# Mutating a nanobody against a DUF2796 protein

The target is a DUF2796 domain-containing protein from a Rhodocyclaceae bacterium, possibly a single domain of it.

Target sequence: MRYLKPVFPLLMTSALSAPVLAAGAHVHGRADLEIAVEAGRLEIRLAGPLDGFVGFEHRPRDDAQRAALAAALAALEAPGRLVEPVAEAGCRLTAADVAEPFHHDDHHDDHADPDGHAELEAEWRFTCASPDALSAITVRLGERFPRLERLEAVFVGPAGQGATTLPGGHGRVELR

Starting nanobody: EVQLVESGGGLVQAGGSLRLSCVASGILSRLFDYAWYRQPPGNERDWVATIRFKRTKYADSVKGRFTVSRDNAKNTLYLQMNSLEPEDTATYYCWDGLRKIWGQGTLVTVSS

Co-folded model of the target and the binder:
Amino acid sequence: MRYLKPVFPLLMTSALSAPVLAAGAHVHGRADLEIAVEAGRLEIRLAGPLDGFVGFEHRPRDDAQRAALAAALAALEAPGRLVEPVAEAGCRLTAADVAEPFHHDDHHDDHADPDGHAELEAEWRFTCASPDALSAITVRLGERFPRLERLEAVFVGPAGQGATTLPGGHGRVELR
Amino acid sequence: EVQLVESGGGLVQAGGSLRLSCVASGILSRLFDYAWYRQPPGNERDWVATIRFKRTKYADSVKGRFTVSRDNAKNTLYLQMNSLEPEDTATYYCWDGLRKIWGQGTLVTVSS
Repeated sequence: MRYLKPVFPLLMTSALSAPVLAAGAHVHGRADLEIAVEAGRLEIRLAGPLDGFVGFEHRPRDDAQRAALAAALAALEAPGRLVEPVAEAGCRLTAADVAEPFHHDDHHDDHADPDGHAELEAEWRFTCASPDALSAITVRLGERFPRLERLEAVFVGPAGQGATTLPGGHGRVELR
Repeated sequence: EVQLVESGGGLVQAGGSLRLSCVASGILSRLFDYAWYRQPPGNERDWVATIRFKRTKYADSVKGRFTVSRDNAKNTLYLQMNSLEPEDTATYYCWDGLRKIWGQGTLVTVSS
């Protein structure tokens, strides 16, 4: 018994391309701040989605975006009052390390970075002359980076540990 | 106080696999180093792997065979060890870089 199969023009449903990076799948405006205190040393680390610092999460596509990224990195490399231990503690910044969110990407085609949520990371180390006076840190990151809507801060030190939320990315972190 | 407890060690044949766990009794830092070290019998404690935020690093002797990972919801650090060799025989320790504390260790023995 022979079956004659009709030739159907099979119109494949166009699968929309595999989901491009879902930029809305992460928490915009949130960053983590972690604070470690030991003897006369203070270490502060920051990380969060790049959007909170510059307003985009992809490799810069024009001169304005390149300038915005460079300015954000420069501000974090010399934080000044953006991250300010209480004056009584006599803390001096001894190192600042800001990780470049984009490595050398030598692709011939300048596509958006569809699979990555670029994150900005910073590390600050201080030496404090009067560590017993180190009661708090004032954070002003949200004043410089108004897209930072919330910082989740955690501290560990000789007085114990704690967590606090800084709405608007600014405020005082009590270390006691 | 925060404590670290390792588990998952045991005896395994060369070429086999084990997964070690390190459970923290407190908040697992995202931004400070968590690391695995190992101490072979009669030797110094050697660095194996580090995880910090989204970055991992490995000792040359374990690259491509070992994978460090974490589950923050469970306050747990993992070490997946594949293609085990007799030279991997050691007590394995986890280390919390935020608090600078060690776990008690878990023994891994790899027989030929």

The site lies mainly on β-strands, where acidic target residues such as D32, E34, E119 and E121 sit alongside R45 and the nonpolar A36, A47 and V156. The starting nanobody meets it with all three binding loops (CDRs). Numbering is sequential along each chain, not an antibody scheme.

All structures and outcomes here are model predictions, not experimental measurements. Each trial mutates the binder and is compared with the baseline, the best design so far.

## Trial 1: R30H and R99H

Together, R30H and R99H are predicted to be severely damaging. In the baseline, binder R30 in CDR1 pairs with target D32, while R99 in CDR3 touches target V156 and Q161. The variant cannot be placed reliably. Shorter, mostly neutral histidines may miss these partners, but neither mutation can be blamed alone.

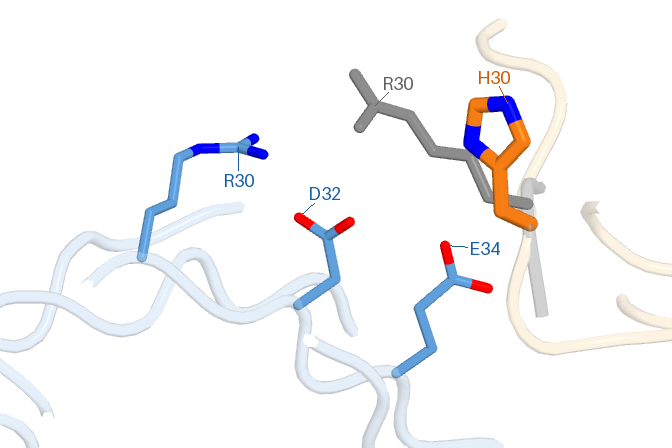
R30H overlaid on the earlier pose near target R30, D32 and E34, with the old side chain gray, the new one orange and target residues blue. In every panel, a dashed line is a polar contact in that particular model; the text goes by what most predictions agree on, which may be fewer bonds.

## Trial 2: F53G

F53G in CDR2 is predicted to be damaging. The phenylalanine rests against target A47, E119 and E121. Glycine removes that surface and may loosen the loop, which could explain why no dependable pose emerges.

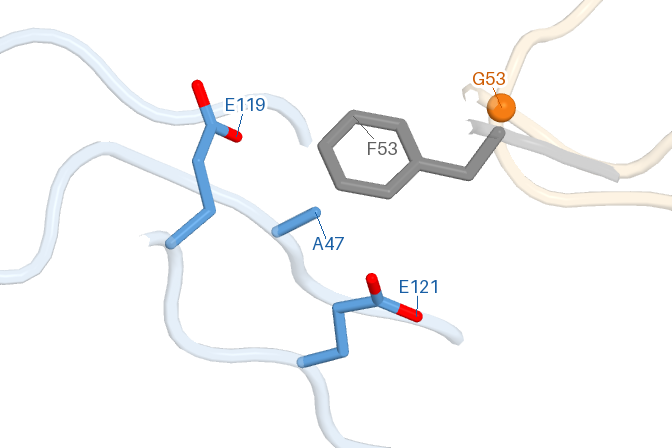
F53G overlaid on the earlier pose beside target A47, E119 and E121.

## Trial 3: L31E and L98V

Pairing L31E with L98V is predicted to be highly damaging. Binder L31 in CDR1 nestles among target D32, E34, R45, L46 and A47, while L98 in CDR3 covers target A36 and V156. The variant's placement is uncertain. Glutamate may be repelled by the nearby acids, though the smaller valine could contribute.

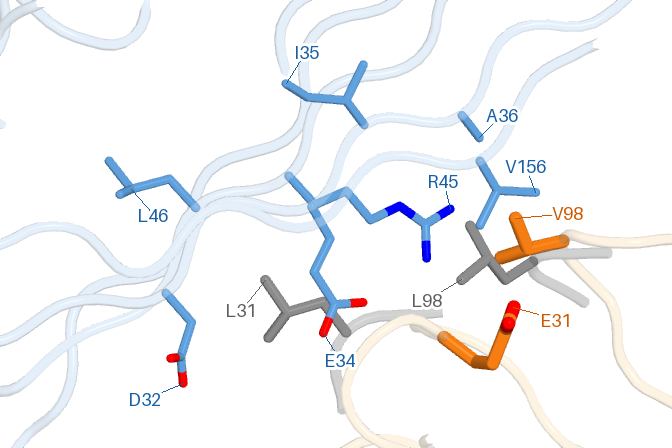
L31E and L98V overlaid on the earlier pose near target D32, E34, A36, R45 and V156.

## Trial 4: F32V and L98Y

A severely damaging effect is predicted for F32V with L98Y. Binder F32 in CDR1 spans target E34, A36, E43 and R45. Valine may underfill that space, or tyrosine may crowd target A36 and V156; without a reliable pose, both remain possibilities.

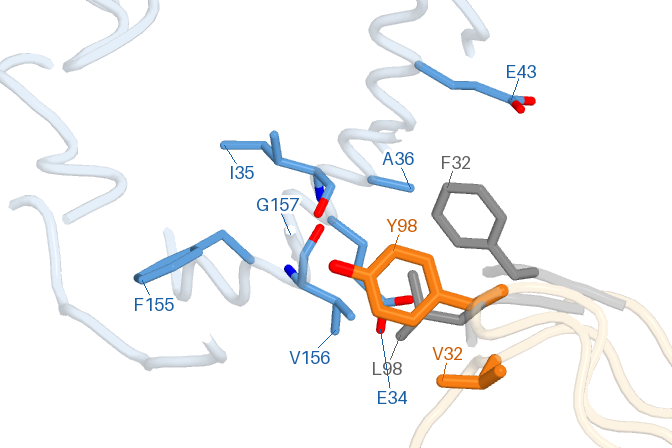
F32V and L98Y overlaid on the earlier pose near target E34, A36, E43 and V156.

## Trial 5: D33E

D33E in CDR1 is predicted to be advantageous. Aspartate only grazes target R45, whereas glutamate forms a salt bridge with it, probably because the extra methylene extends its reach. The pose shifts, and binder R52 gains a salt bridge to target E121. D33E joins the baseline.

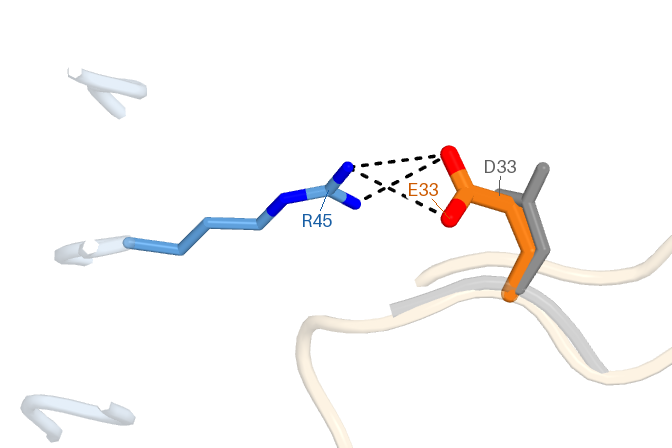
D33E beside target R45, with the old binder overlaid on the new pose.

## Trial 6: L31V and F32W

The combination of L31V and F32W is predicted to be damaging. In a shifted pose, tryptophan keeps the phenylalanine's partners, but valine loses contact with target D32 and L46 and the backbone hydrogen bond to target E34. This suggests valine is too short, although its effect is not isolated.

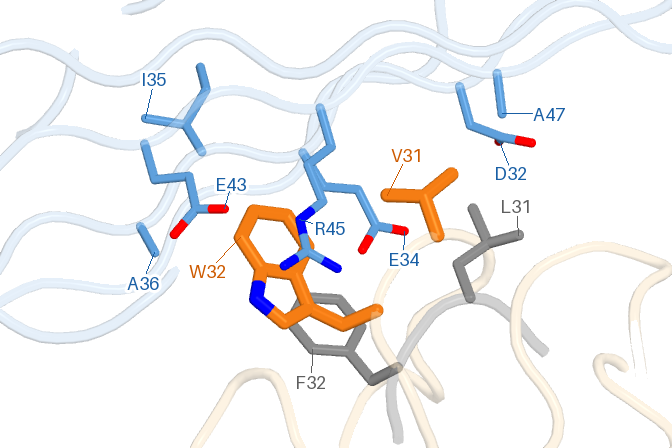
L31V and F32W among target D32, E34, A36, E43, R45 and A47.

## Trial 7: F32L

On its own, F32L is predicted to be severely damaging. The binder adopts a different pose, with leucine touching target E34 and R45 but no longer A36 or E43. A broad aromatic ring seems to suit this stretch of strand better than a branched chain.

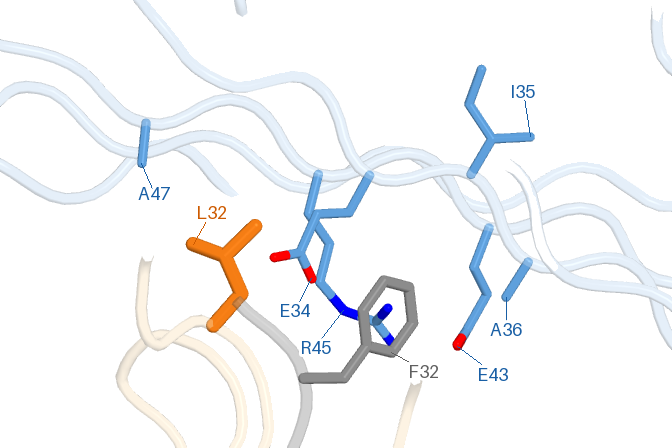
F32L near target E34, A36, E43 and R45.

## Trial 8: R99Y

R99Y is predicted to be highly damaging. The arginine lies against target V156 and hydrogen-bonds to target Q161, whereas the variant has no trustworthy placement. A rigid ring may fit here less easily than a flexible chain.

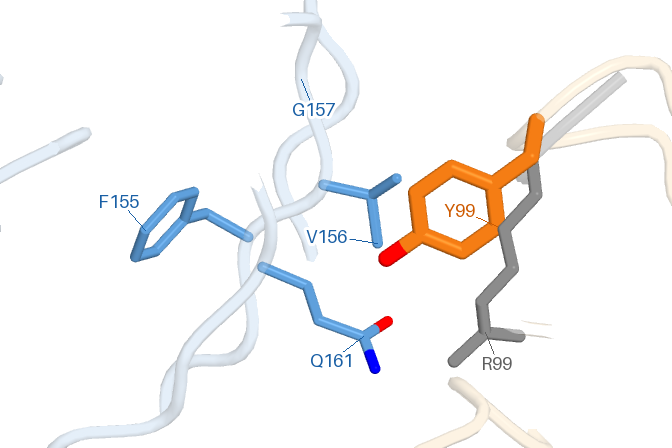
R99Y overlaid on the earlier pose near target V156 and Q161.

## Trial 9: E33R and K54R

Combined, E33R and K54R are predicted to be severely damaging. Binder position 33 loses its salt bridge to target R45, as expected from reversing its charge. In CDR2, R54 keeps the lysine's pairing with target E119 and adds target G24. The pose shifts, separating binder R52, F53 and R99 from target E123, E121 and V156, respectively. Either mutation could drive that movement.

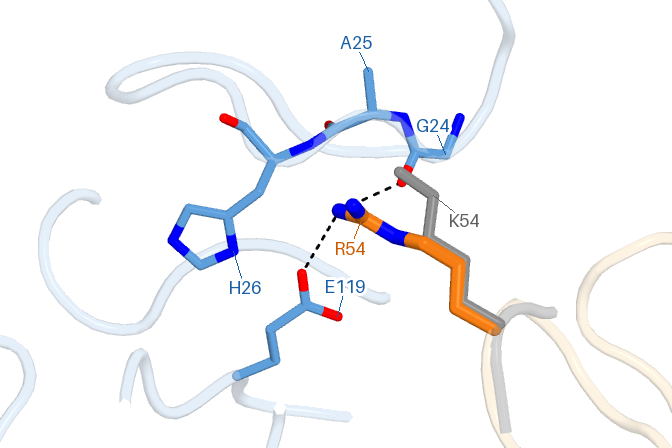
K54R near target G24 and E119, with the old binder overlaid on the new pose.

## Trial 10: R30W

The prediction for R30W is strongly damaging. In this baseline, binder R30 forms salt bridges with target D32 and E119 and a backbone hydrogen bond to target E34. Bulky, neutral tryptophan cannot pair with those charges, which may be why its pose is unresolved.

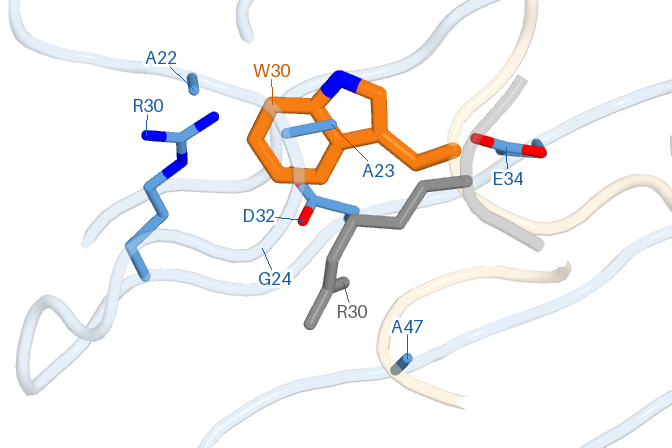
R30W near target A23, R30, D32 and E34.

## Trial 11: F53M and R99M

F53M with R99M is predicted to be advantageous. Binder M53 keeps target A47 and E121 but leaves E119, and binder M99 keeps target V156 without the hydrogen bond to Q161. As the pose shifts, binder K54 also loses its salt bridge to target E119. These losses do not explain the gain, and neither mutation is isolated. Both enter the baseline.

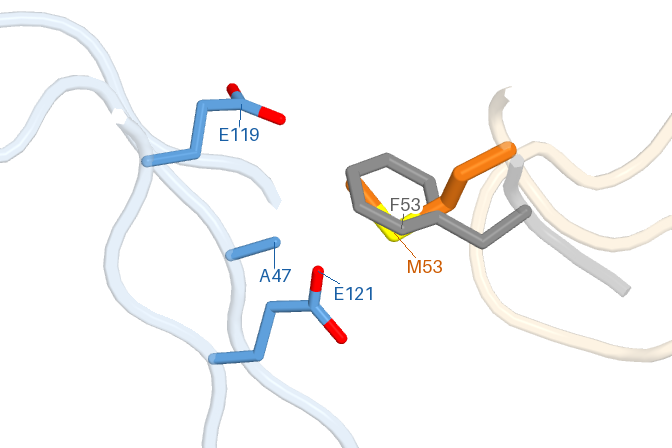
F53M beside target A47, E119 and E121.

## Trial 12: R30S

R30S is predicted to be severely damaging. The arginine now hydrogen-bonds to the backbone of target A47 as well as bridging target D32 and E119. Serine is uncharged and probably too short to substitute, and no reliable pose is found.

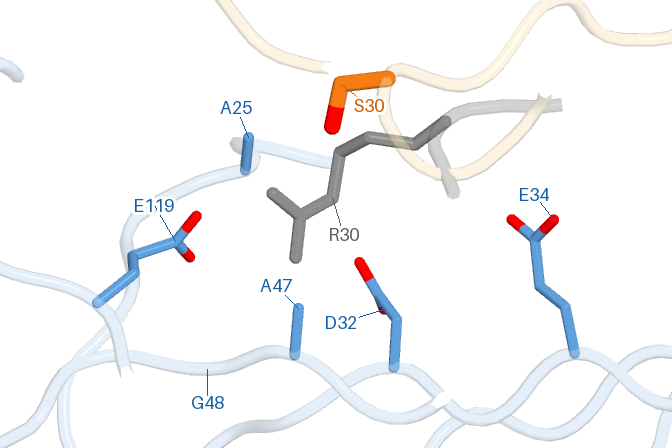
R30S overlaid on the earlier pose near target D32, E34, A47 and E119.

## Trial 13: L28F and K100R

An advantageous effect is predicted for L28F with K100R. Binder position 28 in CDR1 makes no consistent target contact before or after. In CDR3, K100 only brushes target E38, while R100, in a shifted pose, lies against it and forms a salt bridge despite nearby target R41. Arginine's reach may help, but L28F could also contribute. Both are carried forward.

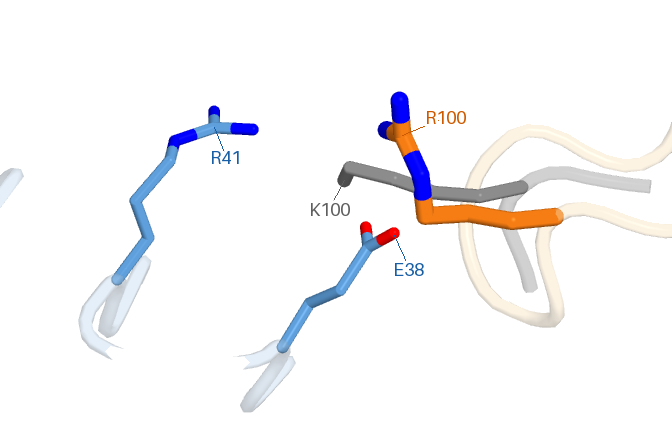
K100R beside target E38 and R41.

## Trial 14: R30Y

R30Y is predicted to be highly damaging. Tyrosine cannot reproduce the arginine's salt bridges to target D32 and E119, and its placement is uncertain. As with tryptophan, a ring appears to be a poor substitute for positive charge.

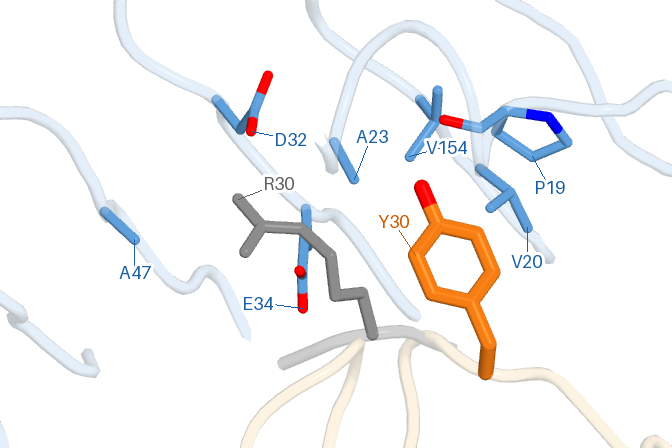
R30Y near target A23, D32, E34 and A47.

## Trial 15: L31G and R55Y

Together, L31G and R55Y are predicted to be severely damaging. Glycine removes the leucine packed among the target's strands, while tyrosine replaces a CDR2 arginine that touches target D110 and pairs with target E121. Either loss could account for the lack of a settled pose.

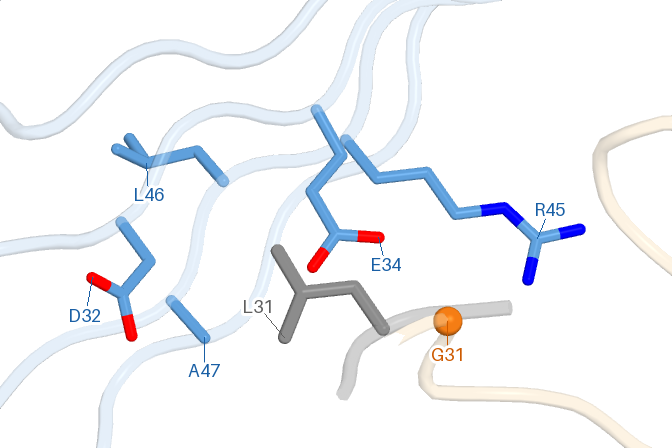
L31G overlaid on the earlier pose among target D32, E34, R45, L46 and A47.

## Trial 16: R30S

On the updated baseline, R30S is predicted to be strongly damaging. This time a shifted pose emerges, with serine hydrogen-bonding to target E34 but not reaching D32 or E119. Binder R52 loses its bridge to target E121, and R100 its packing against target E38. Hydrogen bonding alone apparently cannot replace the charge.

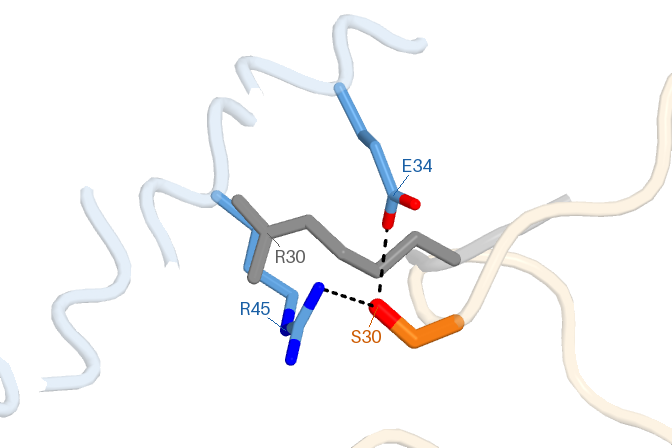
R30S near target E34 and R45, with the old binder overlaid on the new pose.

## Trial 17: R30K and T56N

R30K with T56N is predicted to be tolerated, with no clear change, so the baseline stays. In a shifted pose, lysine keeps the bonds to target D32 and E34, loses those to E119 and A47, and approaches the target's own R30. In CDR2, T56 skims target H108 and D109, while N56 makes no lasting contact. Retaining positive charge plausibly sets lysine apart from the other replacements for binder R30.

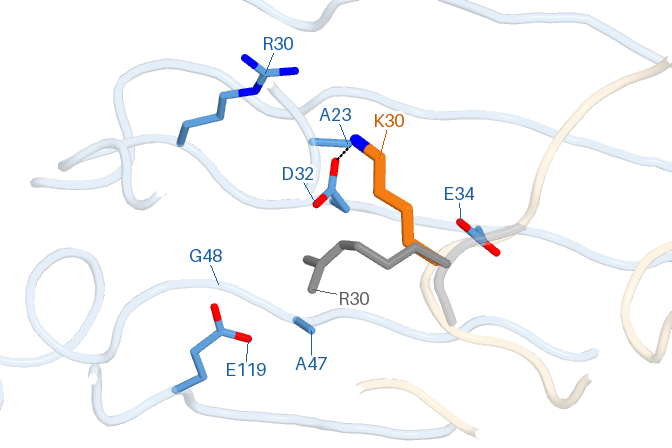
R30K near target R30, D32, E34, A47 and E119.

## Trial 18: R55K and M99R

Pairing R55K with M99R is predicted to be severely damaging. The pose shifts, and lysine keeps the bridge to target E121 but leaves target D110. Binder R99 regains target Q161 while losing target V156. Reduced packing at either position may be responsible.

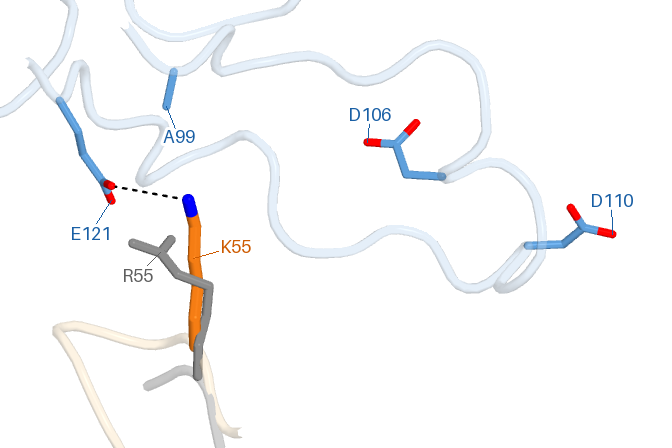
R55K near target D106, D110 and E121.

## The resulting design

The best design comes from trial 13 and carries L28F, D33E, F53M, R99M and K100R. It is predicted to be far better than the start, with a confidently modelled interface.

Final sequence: EVQLVESGGGLVQAGGSLRLSCVASGIFSRLFEYAWYRQPPGNERDWVATIRMKRTKYADSVKGRFTVSRDNAKNTLYLQMNSLEPEDTATYYCWDGLMRIWGQGTLVTVSS

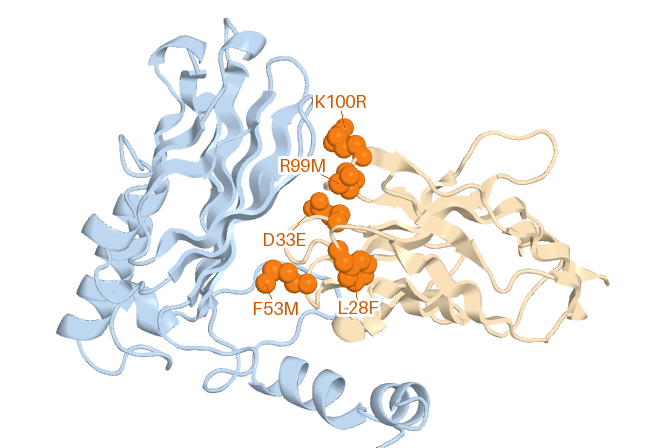
The whole final complex, with the target pale blue, the binder pale orange and side chains that differ from the start as orange spheres.

## What this target wants from a binder

The predictions favor an interface centered on CDR1. Binder position 30 wants a long, positive side chain facing target D32: arginine, or lysine, which is tolerated alongside T56N. Leucine is favored at 31 and phenylalanine at 32, where they cover the strands around target E34 and R45. At binder position 33, glutamate reaches target R45 better than aspartate, the only gain traced to a single mutation.

Around this core, the favored design sets binder R52 and R55 against target E121, R52 also against target E123, and R100 against target E38. Binder M53, L98 and M99 supply nonpolar packing at target A47, A36 and V156. Support for the methionines and R100 comes only from paired mutations, and R52 is never varied.

The predictions argue against serine or rings at binder position 30, smaller aliphatic residues at 32, glycine at 53 and tyrosine at 99. Less directly, paired mutations warn against shrinking or charging L31, reversing the charge at 33, and replacing R55 or L98. Overall, they favor charged side chains long enough to reach their partners, around a closely fitted hydrophobic center.